# Shaping a minibinder for a DUF3870 protein

The target is a DUF3870 domain-containing protein from Bacillales.

Target sequence: MTNVPLPRYTDDAYILATGFAQLPKGTPLTDSQKMFACSLVMDSRTDLVVDASFTFLMGLNEEFIRGLVIGAYLPAEWEKLQATIRKRALVPTQGTVLQALRSALDRYLEGKQQV

Starting minibinder, 84 residues: SARMKGLIADALTDIGLVLGKVQSTPGADDVEDLFFDIFNSPTPTVAQVKDLYEKAEKVVEVSGDKDLLALHRRQKAAFFKGVN

The predicted pose of the binder on its target:
């Protein structure tokens, strides 16, 4: 019996946006990874974050940060989300995570506005 | 044009993901720095993206990852064709 999972994100309103940020050079934590990436799946009708992905080394870190980001309405709740991440995500790369997340959000907003 | 801006944005996403896979390769740091100069620019140009494709290709060649090189070359070719 072959159960094929249903395709995710099939609604035409869903938009994938990817952003990048540079990790600080020369630290032991960044010797093997200098670029950090964030992808967001956005519902373009409501600006809801439907899903998110991050290039953390540790899967636990990704799952925790996803839990803070999924369900946010962006850009409207950006400052609230940023404050939450600063308070609850005590990871060495926190600043870079916020930069990559904002990069992805900015790409999304640019894509919505296309001139 | 909006079409050209879209092509540039898609190309930069592709290049960023490729560079992420070759970060420990000799020469990657210089290309990564160039990538972020262009990626963070409010007005990235076709010429800048073409240059970046060529420079990233050299890093991928040094990495020895043949599958990634084939992918990168396909993406480069699609971009060069799309902007003509």
């Amino acid at each position: 019996m072959t159960n094929v999972p249903l395709p995710r994100y099939t609604d035409d309103a869903y938009i994938l946006a990817t952003g990048f940020a540079q990790l600080p050079k020369g630290t032991p934590l960044t010797d093997s990874q200098k670029m950090f990436a964030c992808s967001l799946v956005m519902d373009s009708r409501t600006d809801l974050v439907v899903d998110a992905s991050f290039t953390f080394l540790m899967g636990l870190n990704e799952e925790f940060i996803r839990g803070l980001v999924i369900g946010a309405y962006l850009p409207a709740e950006w400052e609230k989300l940023q404050a939450t991440i600063r308070k609850r995500a005590l990871v060495p790369t926190q600043g870079t995570v916020l930069q990559a997340l904002r990069s992805a959000l900015d790409r999304y907003l640019e894509g919505k506005q296309q001139v | 044009s909006a079409r050209m801006k879209g092509l540039i944005a898609d190309a930069l996403t592709d290049i960023g993901l490729v560079l992420g896979k070759v970060q420990s390769t000799p020469g990657a740091d210089d290309v990564e720095d160039l990538f972020f100069d262009i990626f963070n620019s409010p007005t990235p140009t076709v010429a800048q993206v073409k240059d970046l494709y060529e420079k990233a290709e050299k890093v991928v060649e040094v990495s020895g990852d043949k599958d990634l090189l084939a992918l990168h070359r396909r993406q480069k070719a699609a971009f060069f064709k799309g902007v003509n």

All the structures and binding effects described here are computed predictions, not measurements.

## Design 1: F35I+F39R

Two phenylalanines on the binder's second helix change together, to isoleucine and arginine. In the starting design, Phe35 rests against the target's strand residues Phe20 and Met35, while Phe39 also touches target Phe20.

The variant is predicted to bind worse, and it has no reliable bound structure to inspect. Taking aromatic rings away from a hydrophobic patch is a plausible cause, though the effects of the two substitutions cannot be separated. The starting design remains the current lead.

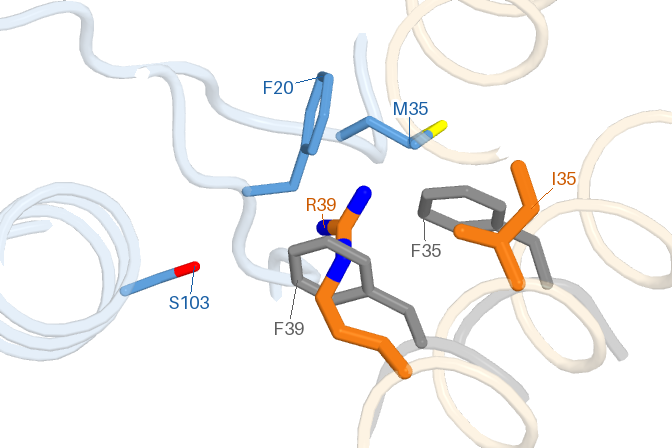
F35I+F39R laid onto the starting design's pose, with old side chains in gray, new ones in orange, and target Phe20, Met35 and Ser103 in blue. These views use one predicted model apiece and draw its polar contacts as dashes; the description keeps to bonds found in a majority of the models.

## Design 2: Q23N

Binder Gln23 sits in a loop, where it touches target Gln33 and Met35 and hydrogen bonds to the backbone of target Lys34 and Met35. Asparagine offers the same amide on a side chain one carbon shorter.

Computed binding goes down, and the binder's placement becomes uncertain. Hydrogen bonds are sensitive to distance and angle, so the shorter side chain may simply fail to reach the target's backbone.

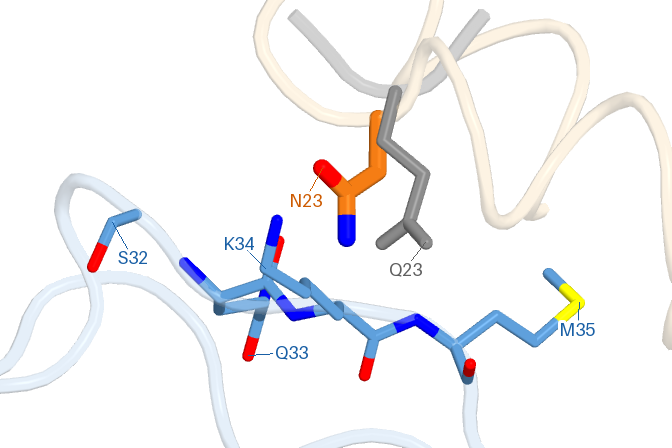
Q23N beside target Ser32, Gln33, Lys34 and Met35.

## Design 3: F39T

Binder Phe39, which leans on target Phe20, now changes on its own, to the small, polar threonine.

This design is predicted to bind worse than the current lead. No dependable pose emerges, but threonine probably cannot replace the broad surface that one aromatic ring offers another.

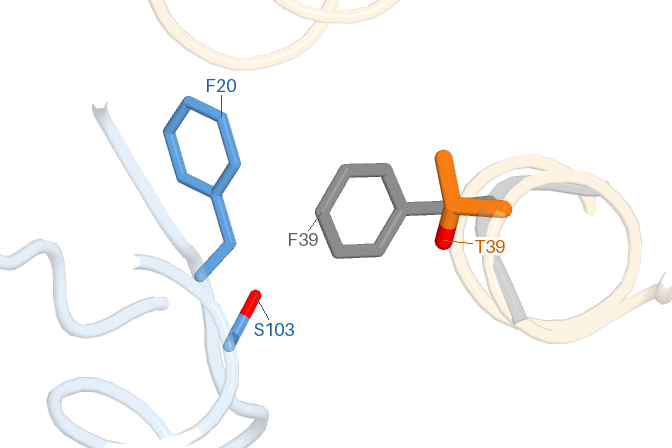
F39T overlaid on the starting design's pose, near target Phe20 and Ser103.

## Design 4: G20L

Gly20, in the binder's first helix, has no side chain and only grazes target Met35. The substitution puts a leucine there.

Computed binding goes up sharply, and this design becomes the current lead. The new Leu20 packs against both Phe20 and Met35 of the target, so it likely fills an empty space and buries more of their hydrophobic surface. Leucine also favors a helix much more than glycine does, which may add to the gain.

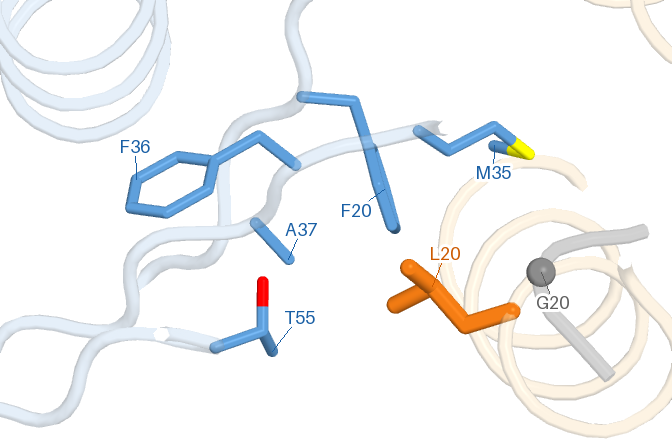
G20L among target Phe20, Met35, Phe36, Ala37 and Thr55.

## Design 5: T13W

Earlier in the first helix, binder Thr13 lies against Thr18 on a target strand. It is replaced by tryptophan, the largest side chain.

The result is predicted to bind far worse. Yet Trp13 touches target Ala17, Thr18, Phe20 and Arg107 and hydrogen bonds to Thr18, while binder Asp29 picks up a contact with target Lys34. These contacts do not explain the loss. The bulky ring may strain the fit, and a longer list of neighbors is no guarantee of a better interface.

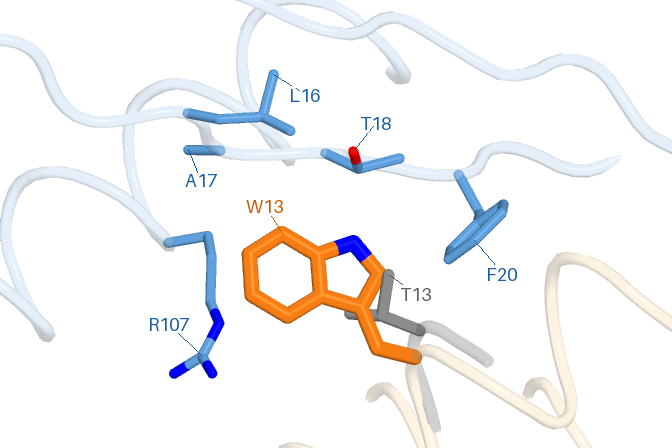
T13W with target Leu16, Ala17, Thr18, Phe20 and Arg107.

## Design 6: F39V

Valine takes the place of binder Phe39, keeping this neighbor of target Phe20 hydrophobic while making it smaller.

Predicted binding falls. Val39 makes no consistent contact with the target, although binder Asp29 gains one with target Lys34. Together with the similarly shaped threonine, this suggests that position 39 needs reach, and that hydrophobicity alone is not enough.

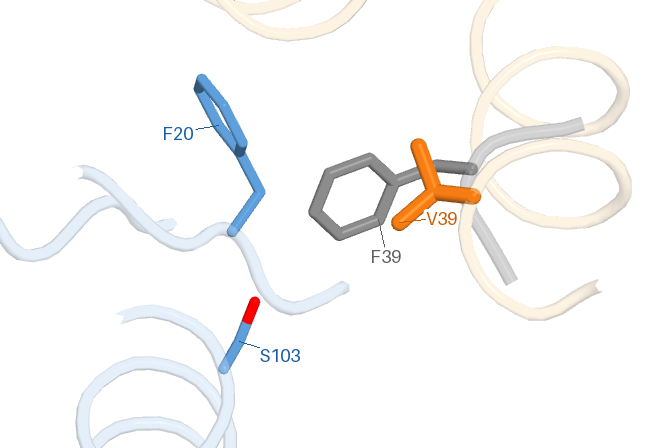
F39V shown with target Phe20 and Ser103.

## Design 7: K5R

Binder Lys5, near the start of the first helix, only brushes target Gln114. Arginine keeps its positive charge and changes the shape of its tip.

Computed binding is essentially unchanged, and the substitution is not carried forward. Arg5 finds no lasting partner on the target, as might be expected of a position at the fringe of the interface.

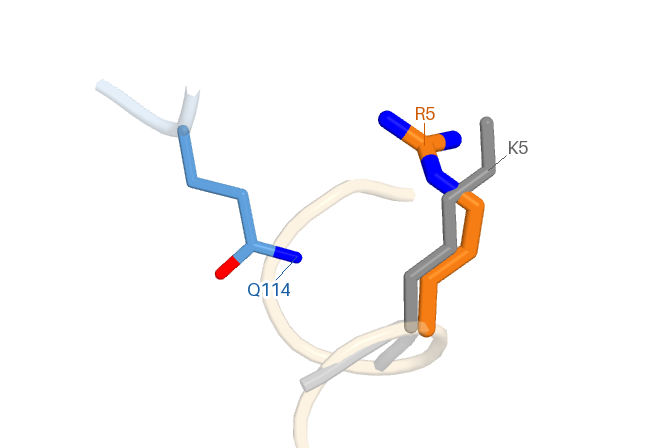
K5R and target Gln114.

## Design 8: G16I

Binder Gly16 lies one helical turn from Leu20 and makes only glancing contact with target Phe20 and Met35. Isoleucine gives it a branched hydrophobic side chain.

This variant is predicted to bind much worse, with no trustworthy placement on the target. The helix may pass so close to the target here that a large side chain has nowhere to go. A glycine with little contact does not always mark a cavity.

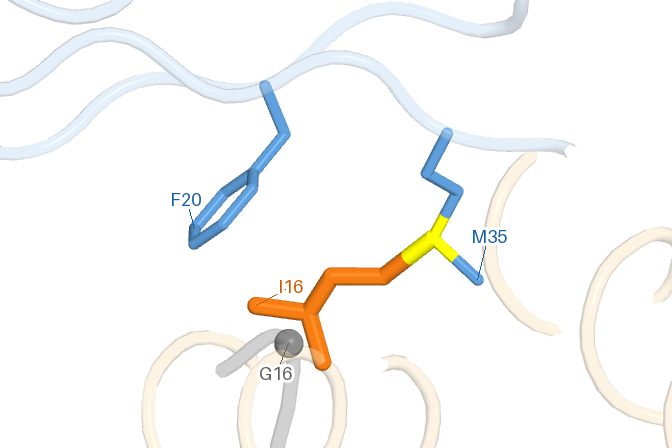
G16I next to target Phe20 and Met35.

## Design 9: F35M

The binder's Phe35, which touches the target's Phe20 and Met35, becomes a methionine. This exchanges a rigid ring for a flexible hydrophobic chain.

Computed binding drops steeply. The methionine still reaches both target residues, but binder Leu19 loses its contact with target Met35. The flat ring may therefore help to organize the surrounding packing in a way that a slimmer side chain cannot.

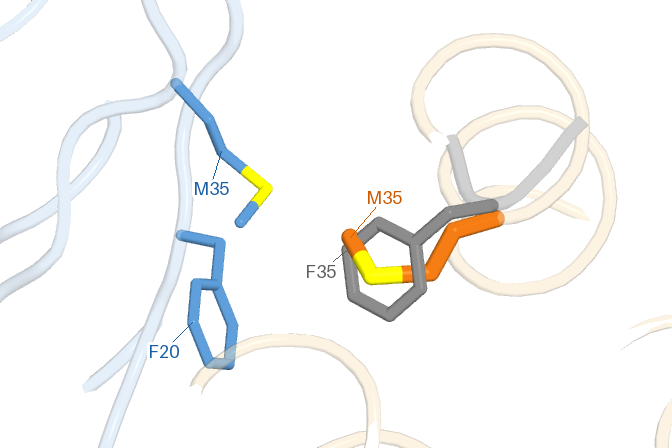
The binder's F35M substitution with target Phe20 and Met35.

## Design 10: L20F

Binder Leu20 sits against target Phe20 and Met35. Here it grows into a phenylalanine.

The design is predicted to bind worse. The ring keeps target Met35 and reaches target Gln33 and Thr55, but no longer packs against target Phe20. Elsewhere, binder Asp29 meets target Lys34. The larger side chain seems not to fit the space leucine occupies, and settles toward more polar neighbors.

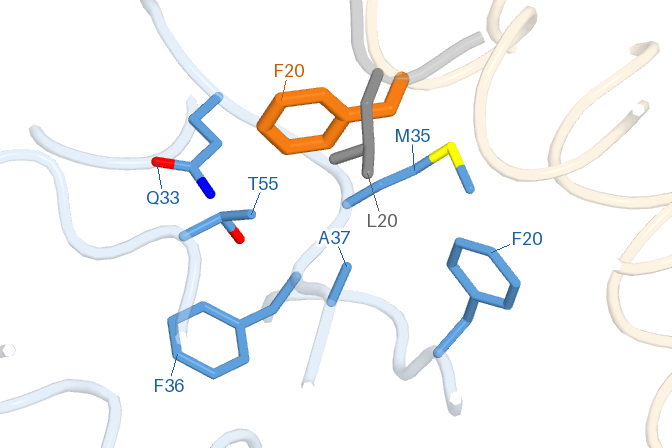
L20F surrounded by target Phe20, Gln33, Met35, Phe36, Ala37 and Thr55.

## Design 11: Q23I

In the current lead, binder Gln23 touches target Lys34 and Met35 and hydrogen bonds to the Met35 backbone. It is exchanged for the nonpolar isoleucine.

Computed binding goes down. Ile23 lies against target Gln33 and Lys34, but both the packing and the hydrogen bond with target Met35 are gone. Read alongside Q23N, this suggests that the position needs an amide as well as the length to deliver it.

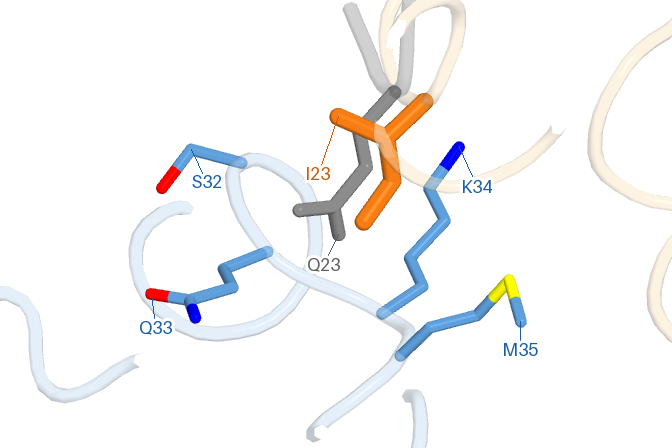
Q23I alongside target Ser32, Gln33, Lys34 and Met35.

## Design 12: L20Q

Glutamine replaces binder Leu20, putting a polar side chain of roughly similar size beside target Phe20 and Met35.

Predicted binding weakens. Gln20 hydrogen bonds to the backbone of target Met35 and touches that residue and target Thr55, but gives up target Phe20. The new bond apparently does not repay the lost hydrophobic packing and the cost of taking an amide out of water.

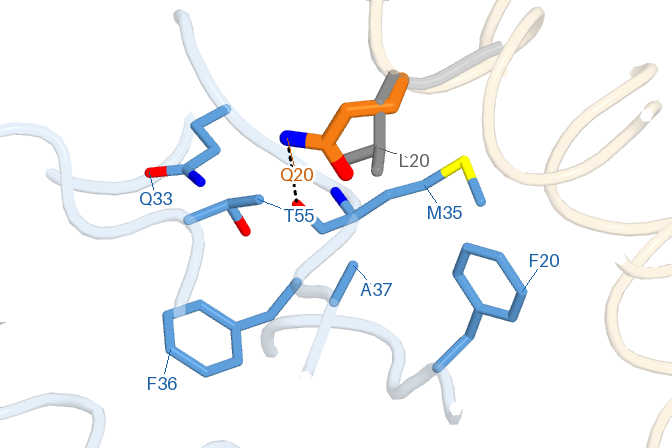
L20Q with target Phe20, Gln33, Met35, Phe36, Ala37 and Thr55.

## Design 13: G16L

Binder Gly16, in faint contact with target Phe20 and Met35, changes to leucine. Leucine branches farther from the backbone than isoleucine and sits more comfortably in a helix.

Computed binding falls a long way, and no clear bound arrangement is found. Since two differently branched side chains fare alike, bulk is the likelier problem.

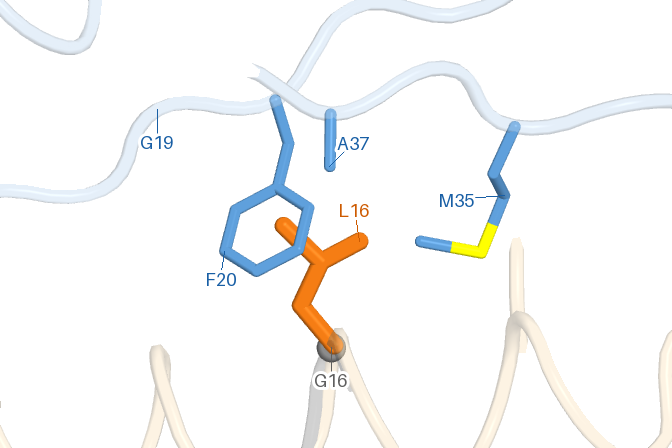
G16L laid onto the current lead's pose, with target Gly19, Phe20, Met35 and Ala37.

## Design 14: L12A+L20I

Two leucines in the binder's first helix change. Leu12, which just skims target Phe20, becomes alanine, and Leu20, which packs against target Phe20 and Met35, becomes isoleucine.

The pair is predicted to bind worse. Ala12 still skims target Phe20, Ile20 keeps both partners and adds target Ala37, and binder Asp29 gains target Lys34. The contacts offer no clear explanation. Isoleucine's weaker helix preference or the lost bulk at position 12 could be responsible.

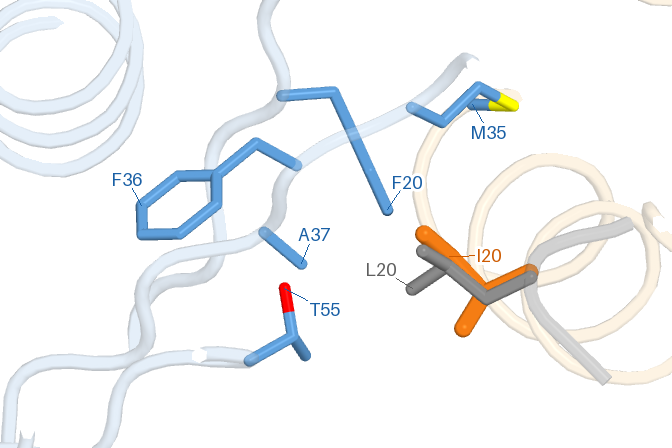
The L20I substitution among target Phe20, Met35, Phe36, Ala37 and Thr55.

## Design 15: F39Y

Binder Phe39, resting on target Phe20, becomes tyrosine, which adds a hydroxyl to the tip of the ring.

This design is predicted to bind better and takes over as the current lead. Tyr39 preserves the packing against target Phe20 and forms hydrogen bonds to that residue's backbone and to target Ser103. The ring likely supplies the reach that threonine and valine lack, while holding the hydroxyl where polar partners are available.

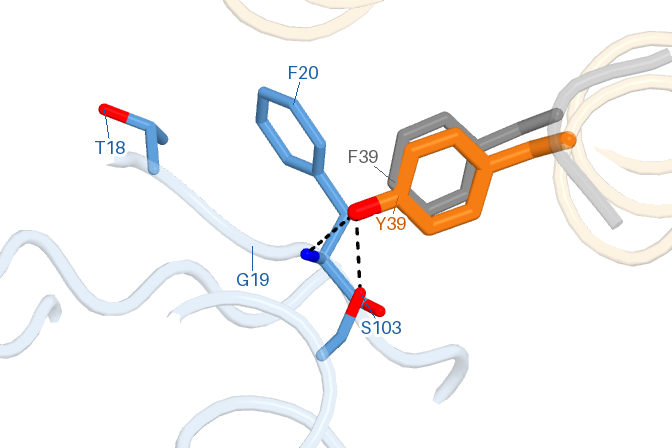
F39Y with target Thr18, Gly19, Phe20 and Ser103.

## Design 16: E32I+Q75E

Glu32, on the binder's second helix, touches target Met35 and becomes isoleucine. Gln75, on the fourth helix, has no regular contact with the target and becomes glutamate.

Computed binding goes up, and both substitutions join G20L and F39Y in the current lead. Ile32 packs against target Lys34 as well as Met35, while Glu75 stays out of steady contact. Isoleucine plausibly suits methionine and the hydrocarbon stem of lysine, but neither substitution is tested alone, so the gain belongs to the pair.

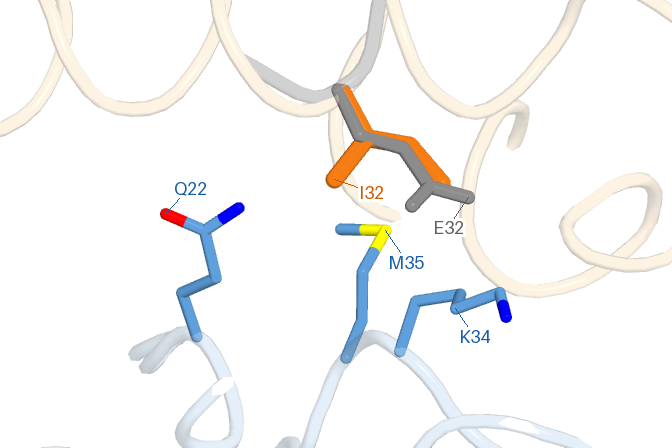
E32I near target Gln22, Lys34 and Met35.

## Design 17: G16L

Leucine replaces binder Gly16 again, now in a design carrying Tyr39 and Ile32. The glycine still makes only light contact with target Phe20 and Met35.

Once more the variant is predicted to bind far worse, and its position on the target is unresolved. The changes on the second helix seem to have opened no extra room here.

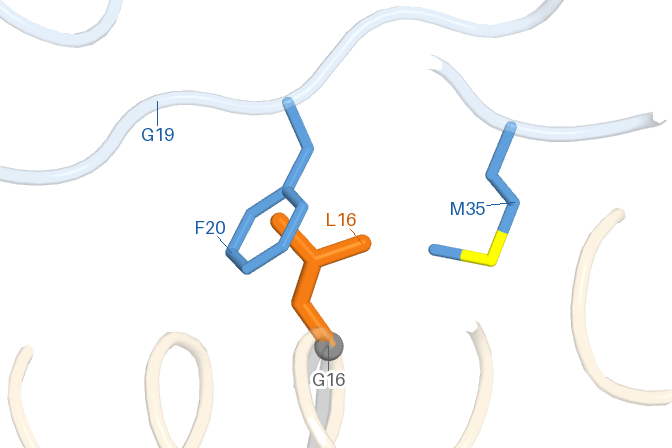
G16L overlaid on the current lead's pose, beside target Gly19, Phe20 and Met35.

## Design 18: G6A+F36L

Binder Gly6, in the first helix, lightly touches target Arg107 and Gln114 and becomes alanine. Binder Phe36, in the second, spreads across target Phe20, Ala21, Gln22 and Met35 and becomes leucine.

Computed binding goes down sharply. Ala6 has the same faint contacts as glycine, but Leu36 retains only target Gln22. Binder Leu19 loses target Met35, and binder Asp33 trades its hydrogen bond to target Gln22 and salt bridge to target Lys25 for a salt bridge to target Lys34. Loss of the ring is the likelier cause of this rearrangement, though G6A cannot be ruled out.

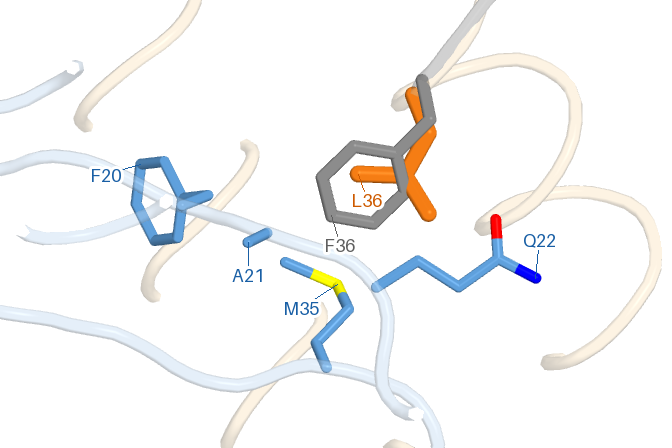
F36L with target Phe20, Ala21, Gln22 and Met35.

## What this target wants from a binder

The best of the series is design 16, which carries G20L+E32I+F39Y+Q75E. It is predicted to bind far better than the starting design, and its interface is modelled with confidence.

Final sequence: SARMKGLIADALTDIGLVLLKVQSTPGADDVIDLFFDIYNSPTPTVAQVKDLYEKAEKVVEVSGDKDLLALHRREKAAFFKGVN

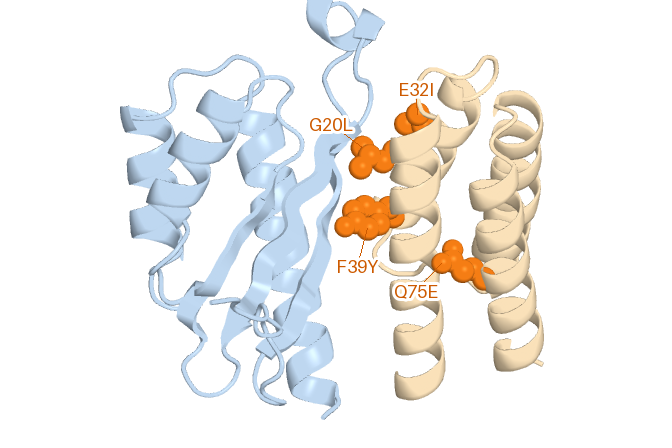
The whole final complex, with the target in pale blue, the binder in pale orange, and side chains that differ from the start as orange spheres.

The predictions favor a closely fitted hydrophobic surface around the target's Phe20 and Met35. In the final design, binder Leu17 and Tyr39 cover target Phe20, binder Leu19, Leu20 and Ile32 cover target Met35, and binder Phe35 and Phe36 span both. Leucine is the best residue tried at binder position 20. Phenylalanine is preferred at 35 and probably at 36, and isoleucine looks suitable at 32, though the evidence for those last two positions comes from paired substitutions.

Around that core, the predictions favor polar groups that reach a partner without sacrificing packing. Binder Gln23 bonds to the backbone of target Lys34 and Met35, and Tyr39 to target Ser103 and the backbone of target Phe20. The final model also pairs binder Asp33 with target Gln22 and Lys25, and binder Asp10 with target Arg107, although neither aspartate is varied.

On the binder, the changes to avoid are large side chains in place of Gly16, tryptophan at 13, small residues at 39, and a shorter or nonpolar residue at 23. Extra contacts alone do not reliably raise computed binding, which appears to depend more on matching each side chain to the room the target leaves for it.